# Mutating a minibinder against a Bacillales Nudix hydrolase domain

The target is a Nudix hydrolase domain-containing protein from Bacillales.

Target sequence: MAWYHAVAKWYWKIRKPLTLGVRVIVTDKEKGVLLIRHTYVHGWYLPGGGVERGESFGEAARRELWEECGIRADVLTLCHLFYSEREGKRDHIALYHVDLTPGQELHKDDKEVAEMRFFAWDELPQEISPATERRLSQYRMQSFQSDHW

Starting minibinder sequence: SNGLSPAQVARLQRALAAANLLSLDGFIKVIRLVVKFSEGLDPERYSYINEELDSRYKEFKRKLRRAKTEEEKKAVSAETKAEMDAFLESLQ

In silico complex, binder last:
Amino acid sequence: MAWYHAVAKWYWKIRKPLTLGVRVIVTDKEKGVLLIRHTYVHGWYLPGGGVERGESFGEAARRELWEECGIRADVLTLCHLFYSEREGKRDHIALYHVDLTPGQELHKDDKEVAEMRFFAWDELPQEISPATERRLSQYRMQSFQSDHW
Amino acid sequence: SNGLSPAQVARLQRALAAANLLSLDGFIKVIRLVVKFSEGLDPERYSYINEELDSRYKEFKRKLRRAKTEEEKKAVSAETKAEMDAFLESLQ
């Protein structure tokens, strides 16, 4: 047990990093909304991830859609910006929407994505994350009354 | 309950310390243990933890892929362990 570990833990506890993320509501007129389930964690979530150095929110959203779902998005619409301060970091999340282009095939990374499915709006999965369910509810009502994720 | 016990966190921190974070598989093993220990928590808290673990996994994967030397990989591993250690402590 080196003092380096103690100093590193102290540093990370105090700093509380500022992070930027994106989530995307992908819709299909007939099939509903796209949700994703990973192999190493629990629950159904919107596609998305962190914003990398040197990219905009929109660029991150397009990259994550391509990497997780094999989707090439043309027009992304920014829905709302959210804030979340939870243990260990301060997180800002941009929520986007895109209609899936007819005929576009989805491809997933089988190693890390257990399942990727469209759910009809009245048939959302029981294991949907509460935050994801709230975002979909706000989207459907066309009303984002809270800035908290 | 909305938190892990100090004993649970200590067990996870020991698993993290012993983990081989020069590979993705080592980190996934730690993640799966955190998910298991968190199953009994409030659904909102459990969902948050799972989202956070996914985010940290993706960041680790990107950093590890960009590391070109063994020294850089070791630095990524050490940084990730420190960040995860602090995160685990925040779950108490």

Every structure and binding change described here is computed rather than measured.

## Binder helix 3 and the target surface near P130

The first mutant combines E44Y, R66K and E79F. Between it and the starting design, neither is predicted to be the better binder. Binder position 44 trades a salt bridge with target R134 for contact with target P130. K66 keeps the arginine's salt bridge to target E52, and position 79 has no steady partner either way. The starting design remains the running best.

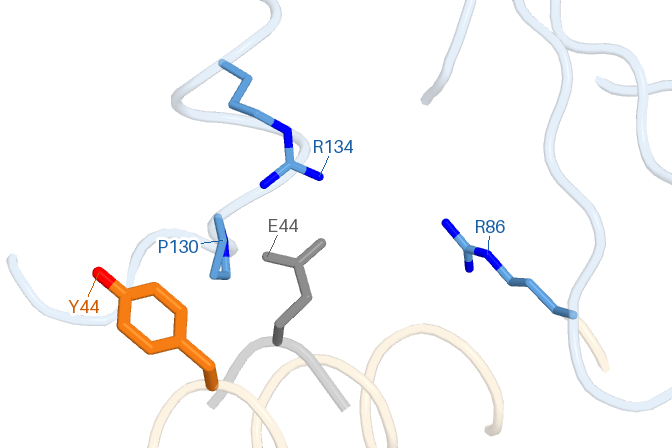
E44Y near target R86, P130 and R134, with the old side chain in gray, the new one in orange and target residues in blue. The close-ups each come from a single predicted structure, whose polar contacts are dashed; the description keeps to bonds found in a majority of the models.

Next, the binder is changed by S47M, with no net effect on predicted binding. Serine rests against target P130, and the longer methionine also reaches S129. Other contacts form elsewhere, but the salt bridges to target R134 and from binder R62 to target E52 disappear. The gains and losses may cancel, and S47M is not kept.

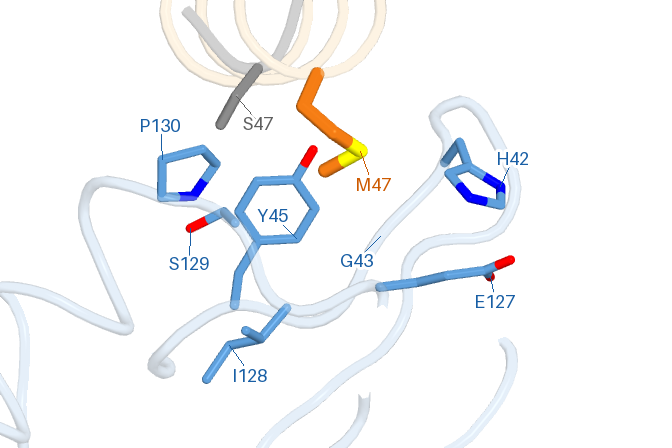
S47M among target H42, Y45, S129 and P130.

## The middle of helix 3 and the target's Y40 loop

Together, N50D, E52Q and R56A appear to impair predicted binding severely. Binder N50 normally sits against target V41 and H42 and hydrogen-bonds to the H42 backbone, whereas binder E52 only grazes target K89 and binder R56 has no steady partner. The mutant cannot be placed reliably, so its contacts are unknown. N50D is a plausible cause, since aspartate lacks the amide's hydrogen-bond donor, but it is not tested alone.

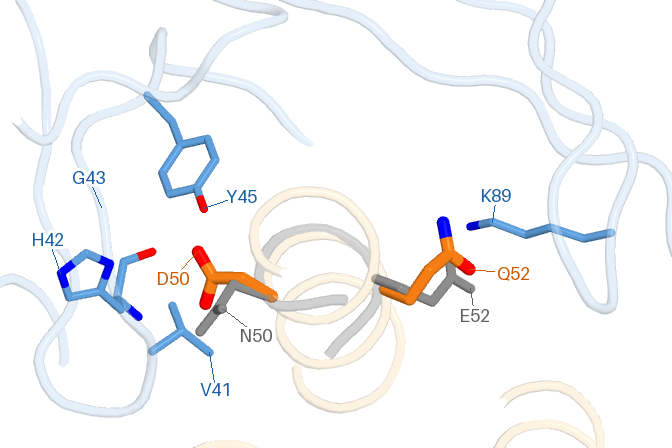
N50D and E52Q, overlaid on the earlier design's pose, near target V41, H42 and K89.

Predicted affinity after D54E and K61H is sharply reduced. In the running best, D54 hydrogen-bonds to target Y40 and K61 forms a salt bridge with target E112. A longer acid could misalign the first, and a shorter, mostly neutral histidine could weaken the second. With no dependable model of the bound mutant, both ideas remain inferences.

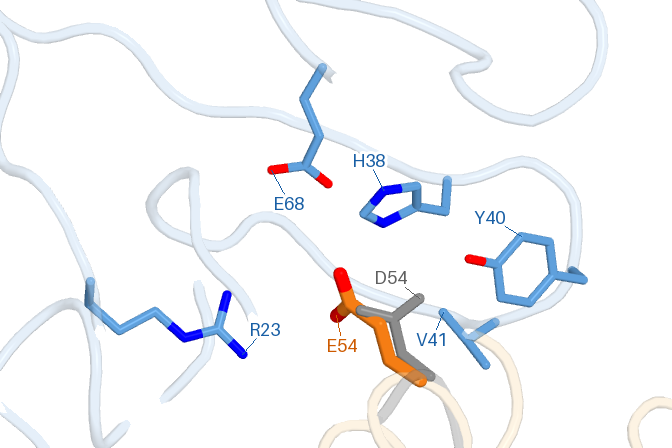
D54E, overlaid on the earlier design's pose, near target R23, H38, Y40 and V41.

Set against the running best, the mutant with D54H, S55E and K58L is predicted to bind tighter. Binder H54 retains a hydrogen bond to target Y40 and lays its ring against target H38, V41 and Y45. Position 55 exchanges a hydrogen bond to target K89 for salt bridges with target R23 and R86. L58 gives up the lysine's links to target E68 and the G48 backbone, settling against target G49 instead.

A polar ring seems suited to this aromatic patch, and an acid to the arginines, though no single mutation can take the credit. All three are carried forward.

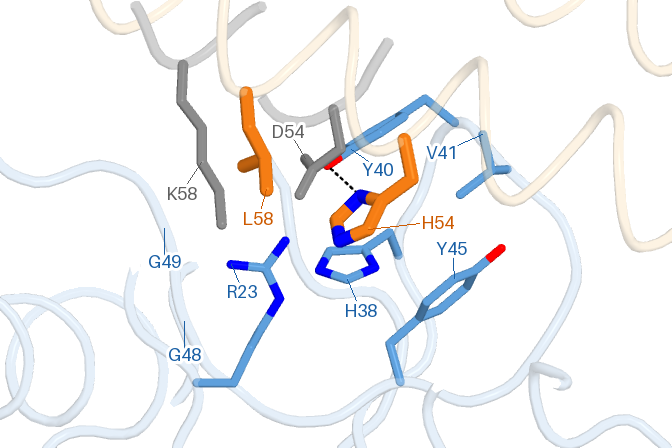
D54H and K58L beside target H38, Y40, V41, Y45 and G49.

## Binder position 46 and target H42

Of the new running best and its Y46R mutant, the better predicted binder is the running best. Binder Y46 leans on target H42, while arginine finds no lasting partner. Binder V35 picks up contact with H42, but binder H54 loses target V41 and binder E51 loses target P130. The aromatic ring probably supports this edge of the interface better than a flexible, charged chain.

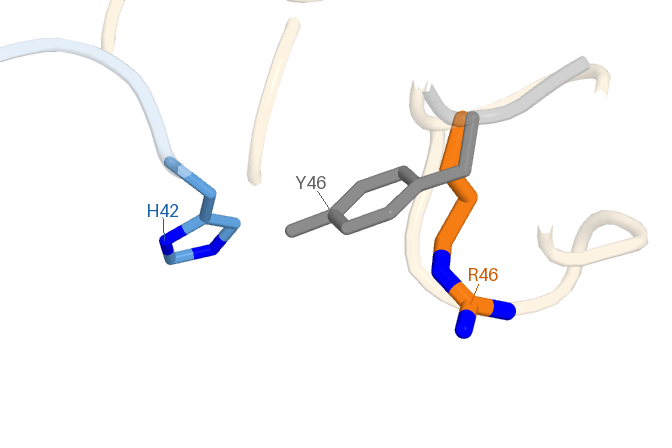
Y46R beside target H42.

The binder is then changed by A15E, Y46R and K74R, and predicted binding is impaired. Positions 15 and 74 make no steady contact before or after, and position 46 again lets go of target H42. Because Y46R alone also does worse, it is enough to account for the result. The running best keeps Y46.

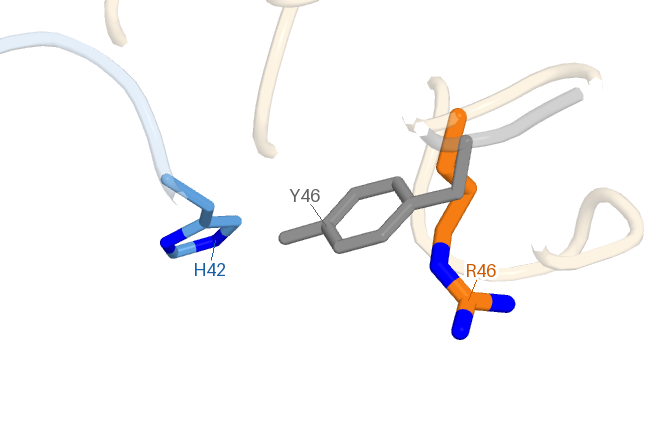
Y46R in the triple mutant, with target H42.

## Binder position 66 and target E52 and R53

R66E appears to improve predicted binding. In the running best, binder R66 lies near target R53, putting two positive charges together. Glutamate instead nestles against target E52 and R53 and forms hydrogen bonds with R53 that involve the backbone. Relief of repulsion and the new bonds probably both help. R66E joins the running best.

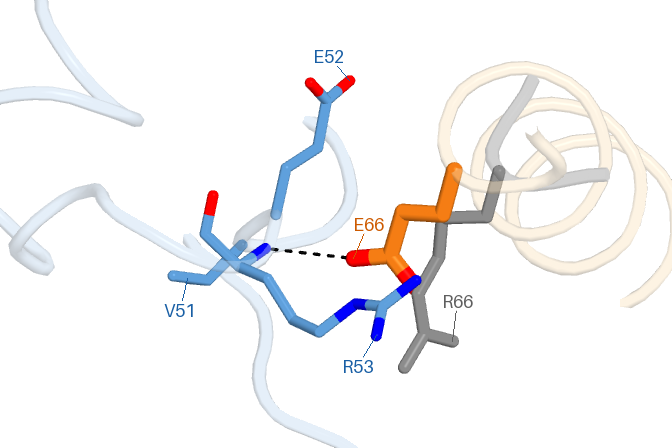
R66E beside target V51, E52 and R53.

## Helices 2 and 3 around target Y40, V41 and H42

Predicted affinity after L24P and N50S is greatly reduced. Binder S50 still touches target H42 but lacks the asparagine's backbone hydrogen bond and its contact with target V41. Farther along, binder L58 leaves target G49. Position 24 has no steady target contact, yet proline could distort helix 2, so either mutation may contribute.

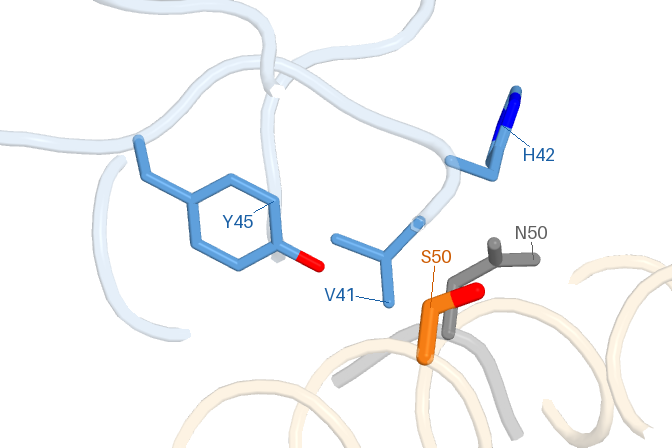
N50S beside target V41, H42 and Y45.

Compared with the running best, the L53T mutant is expected to bind far more weakly. Binder L53 only brushes target V41, and threonine actually makes fuller contact there. Elsewhere, binder I28 loses target Y40, and binder E66 loses a backbone hydrogen bond to target R53. The local contacts do not explain so large a drop. Leucine may support the binder's own fold, which a small, polar, beta-branched residue would do less well in a helix.

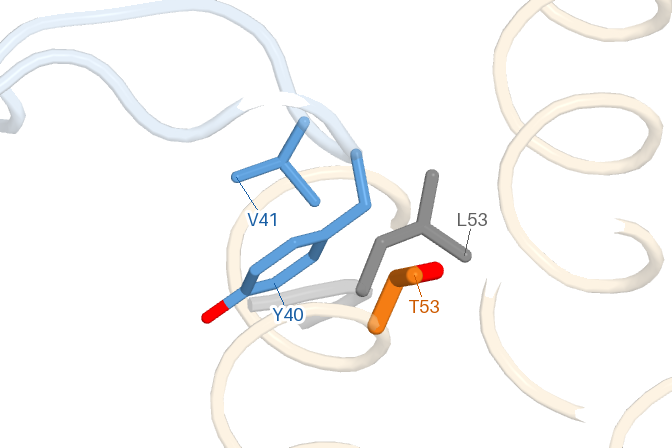
L53T beside target Y40 and V41.

Between the running best and a mutant with N50Y and H54F, the predictions favor the running best by a wide margin. No reliable bound arrangement emerges for the mutant. Phenylalanine cannot reproduce the histidine's side-chain hydrogen bond to target Y40, and tyrosine may be too bulky for the asparagine's place beside target V41 and H42. Their effects cannot be separated here.

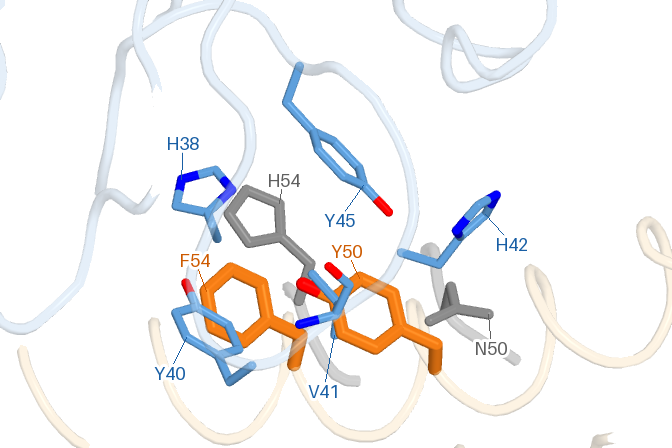
N50Y and H54F, overlaid on the earlier design's pose, among target H38, Y40, V41, H42 and Y45.

When the binder is changed by N50L and E55V, a large loss of predicted binding follows. L50 touches target H42 but loses V41 and the backbone hydrogen bond. V55 stays against target R86 but cannot form the salt bridge to target R23. Both hydrophobic replacements keep some contact while dropping a polar interaction, which suggests that filling the space is not enough.

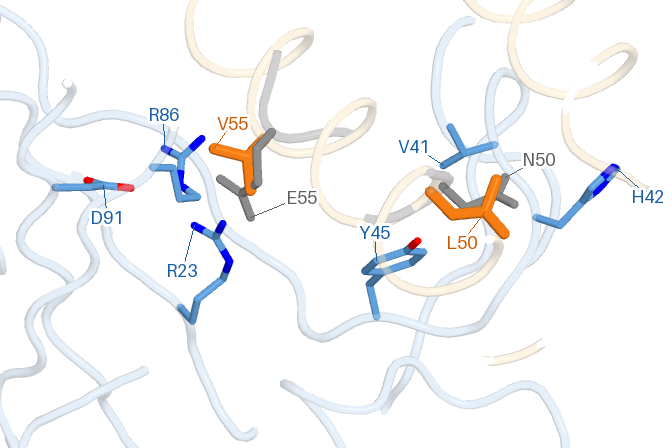
N50L and E55V near target R23, V41, H42 and R86.

The combination of N50M, Y57L and E66K appears to weaken modelled binding greatly. M50 retains only target V41, and L57 keeps target Y40 but loses the tyrosine's hydrogen bond to target E112. K66 merely skims target E52, without the glutamate's bonds to target R53. The whole binder also shifts, loosening the hold of helix 2 on target T39 and Y40, and new salt bridges elsewhere apparently do not compensate. The running best is unchanged.

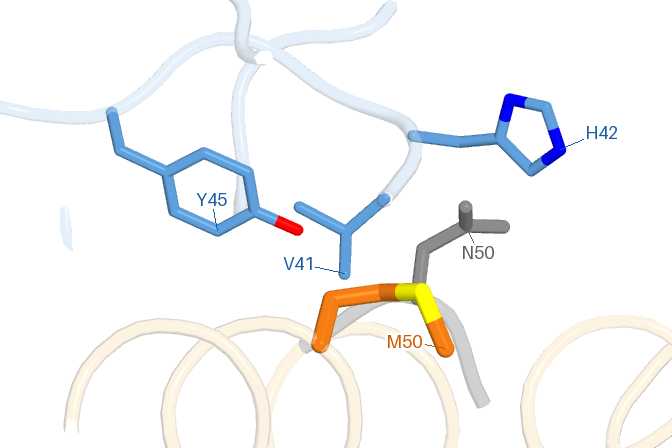
N50M beside target V41, H42 and Y45.

## Target Y40 and the basic residues K111, K89 and R23

Predicted affinity after I28R and E59D is improved. Binder R28 preserves the isoleucine's contact with target Y40 and extends to target K111, although binder D25 loses its salt bridge to that lysine. At position 59, simple contact with target K89 becomes a salt bridge. Arginine's reach and the shorter acid's placement may each help, but neither is tested alone. Both enter the running best.

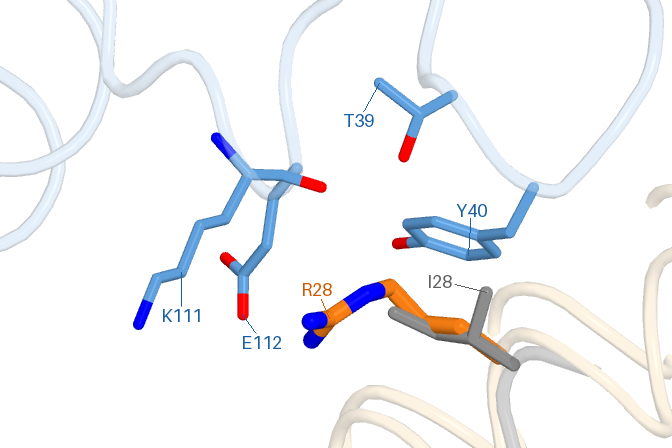
I28R near target T39, Y40, K111 and E112.

Against this running best, the mutant with I31P, E55D and L58D is predicted to bind much more weakly. P31 still touches target Y40, D55 pairs with target R23 and R86, and D58 swaps contact with target G49 for a salt bridge to R23. However, binder H54 loses its hydrogen bond to target Y40, and binder N50 loses target V41. Proline may disrupt helix 2 and the aspartates may destabilize helix 3, outweighing the new charge pairs.

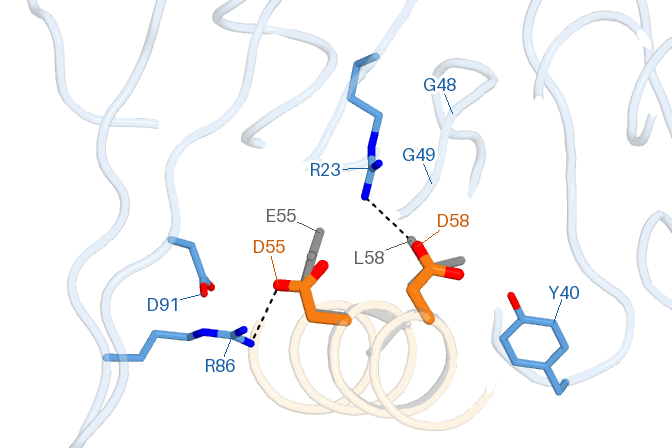
E55D and L58D near target R23, G49, R86 and D91.

## The whole interface

The best design overall carries I28R, D54H, S55E, K58L, E59D and R66E. Its interface is confidently modelled, and it is predicted to bind far better than the starting design.

Final sequence: SNGLSPAQVARLQRALAAANLLSLDGFRKVIRLVVKFSEGLDPERYSYINEELHERYLDFKRKLREAKTEEEKKAVSAETKAEMDAFLESLQ

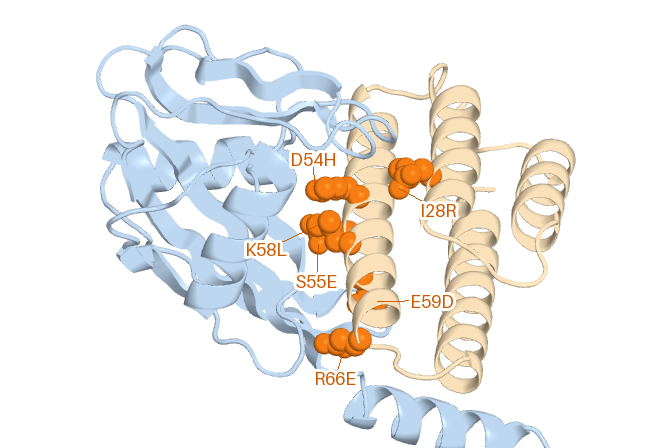
The final complex, with the target in pale blue, the binder in pale orange and side chains that differ from the start as orange spheres.

The predictions favor a binder that holds the target's Y40–H42 loop through both close packing and hydrogen bonds. On helix 3, that means an aromatic residue at 46, asparagine at 50 and a hydrogen-bonding ring, histidine, at 54. Every mutant lacking N50 fares far worse, although each carries other mutations too. Binder R28, I31 and Y57 flank target Y40, while binder Y57 and K61 engage target E112.

Beyond that loop, the favored design places acids at 55, 59 and 66, facing target R23, K89 and R53 respectively, and leucine at 58 against target G49. Of these, only the glutamate at 66 shows its benefit in isolation.

The predictions argue against arginine at 46 and threonine in place of L53. Less directly, they discourage prolines in helix 2 and replacements that sacrifice the polar interactions at binder positions 50, 54, 55 and 57.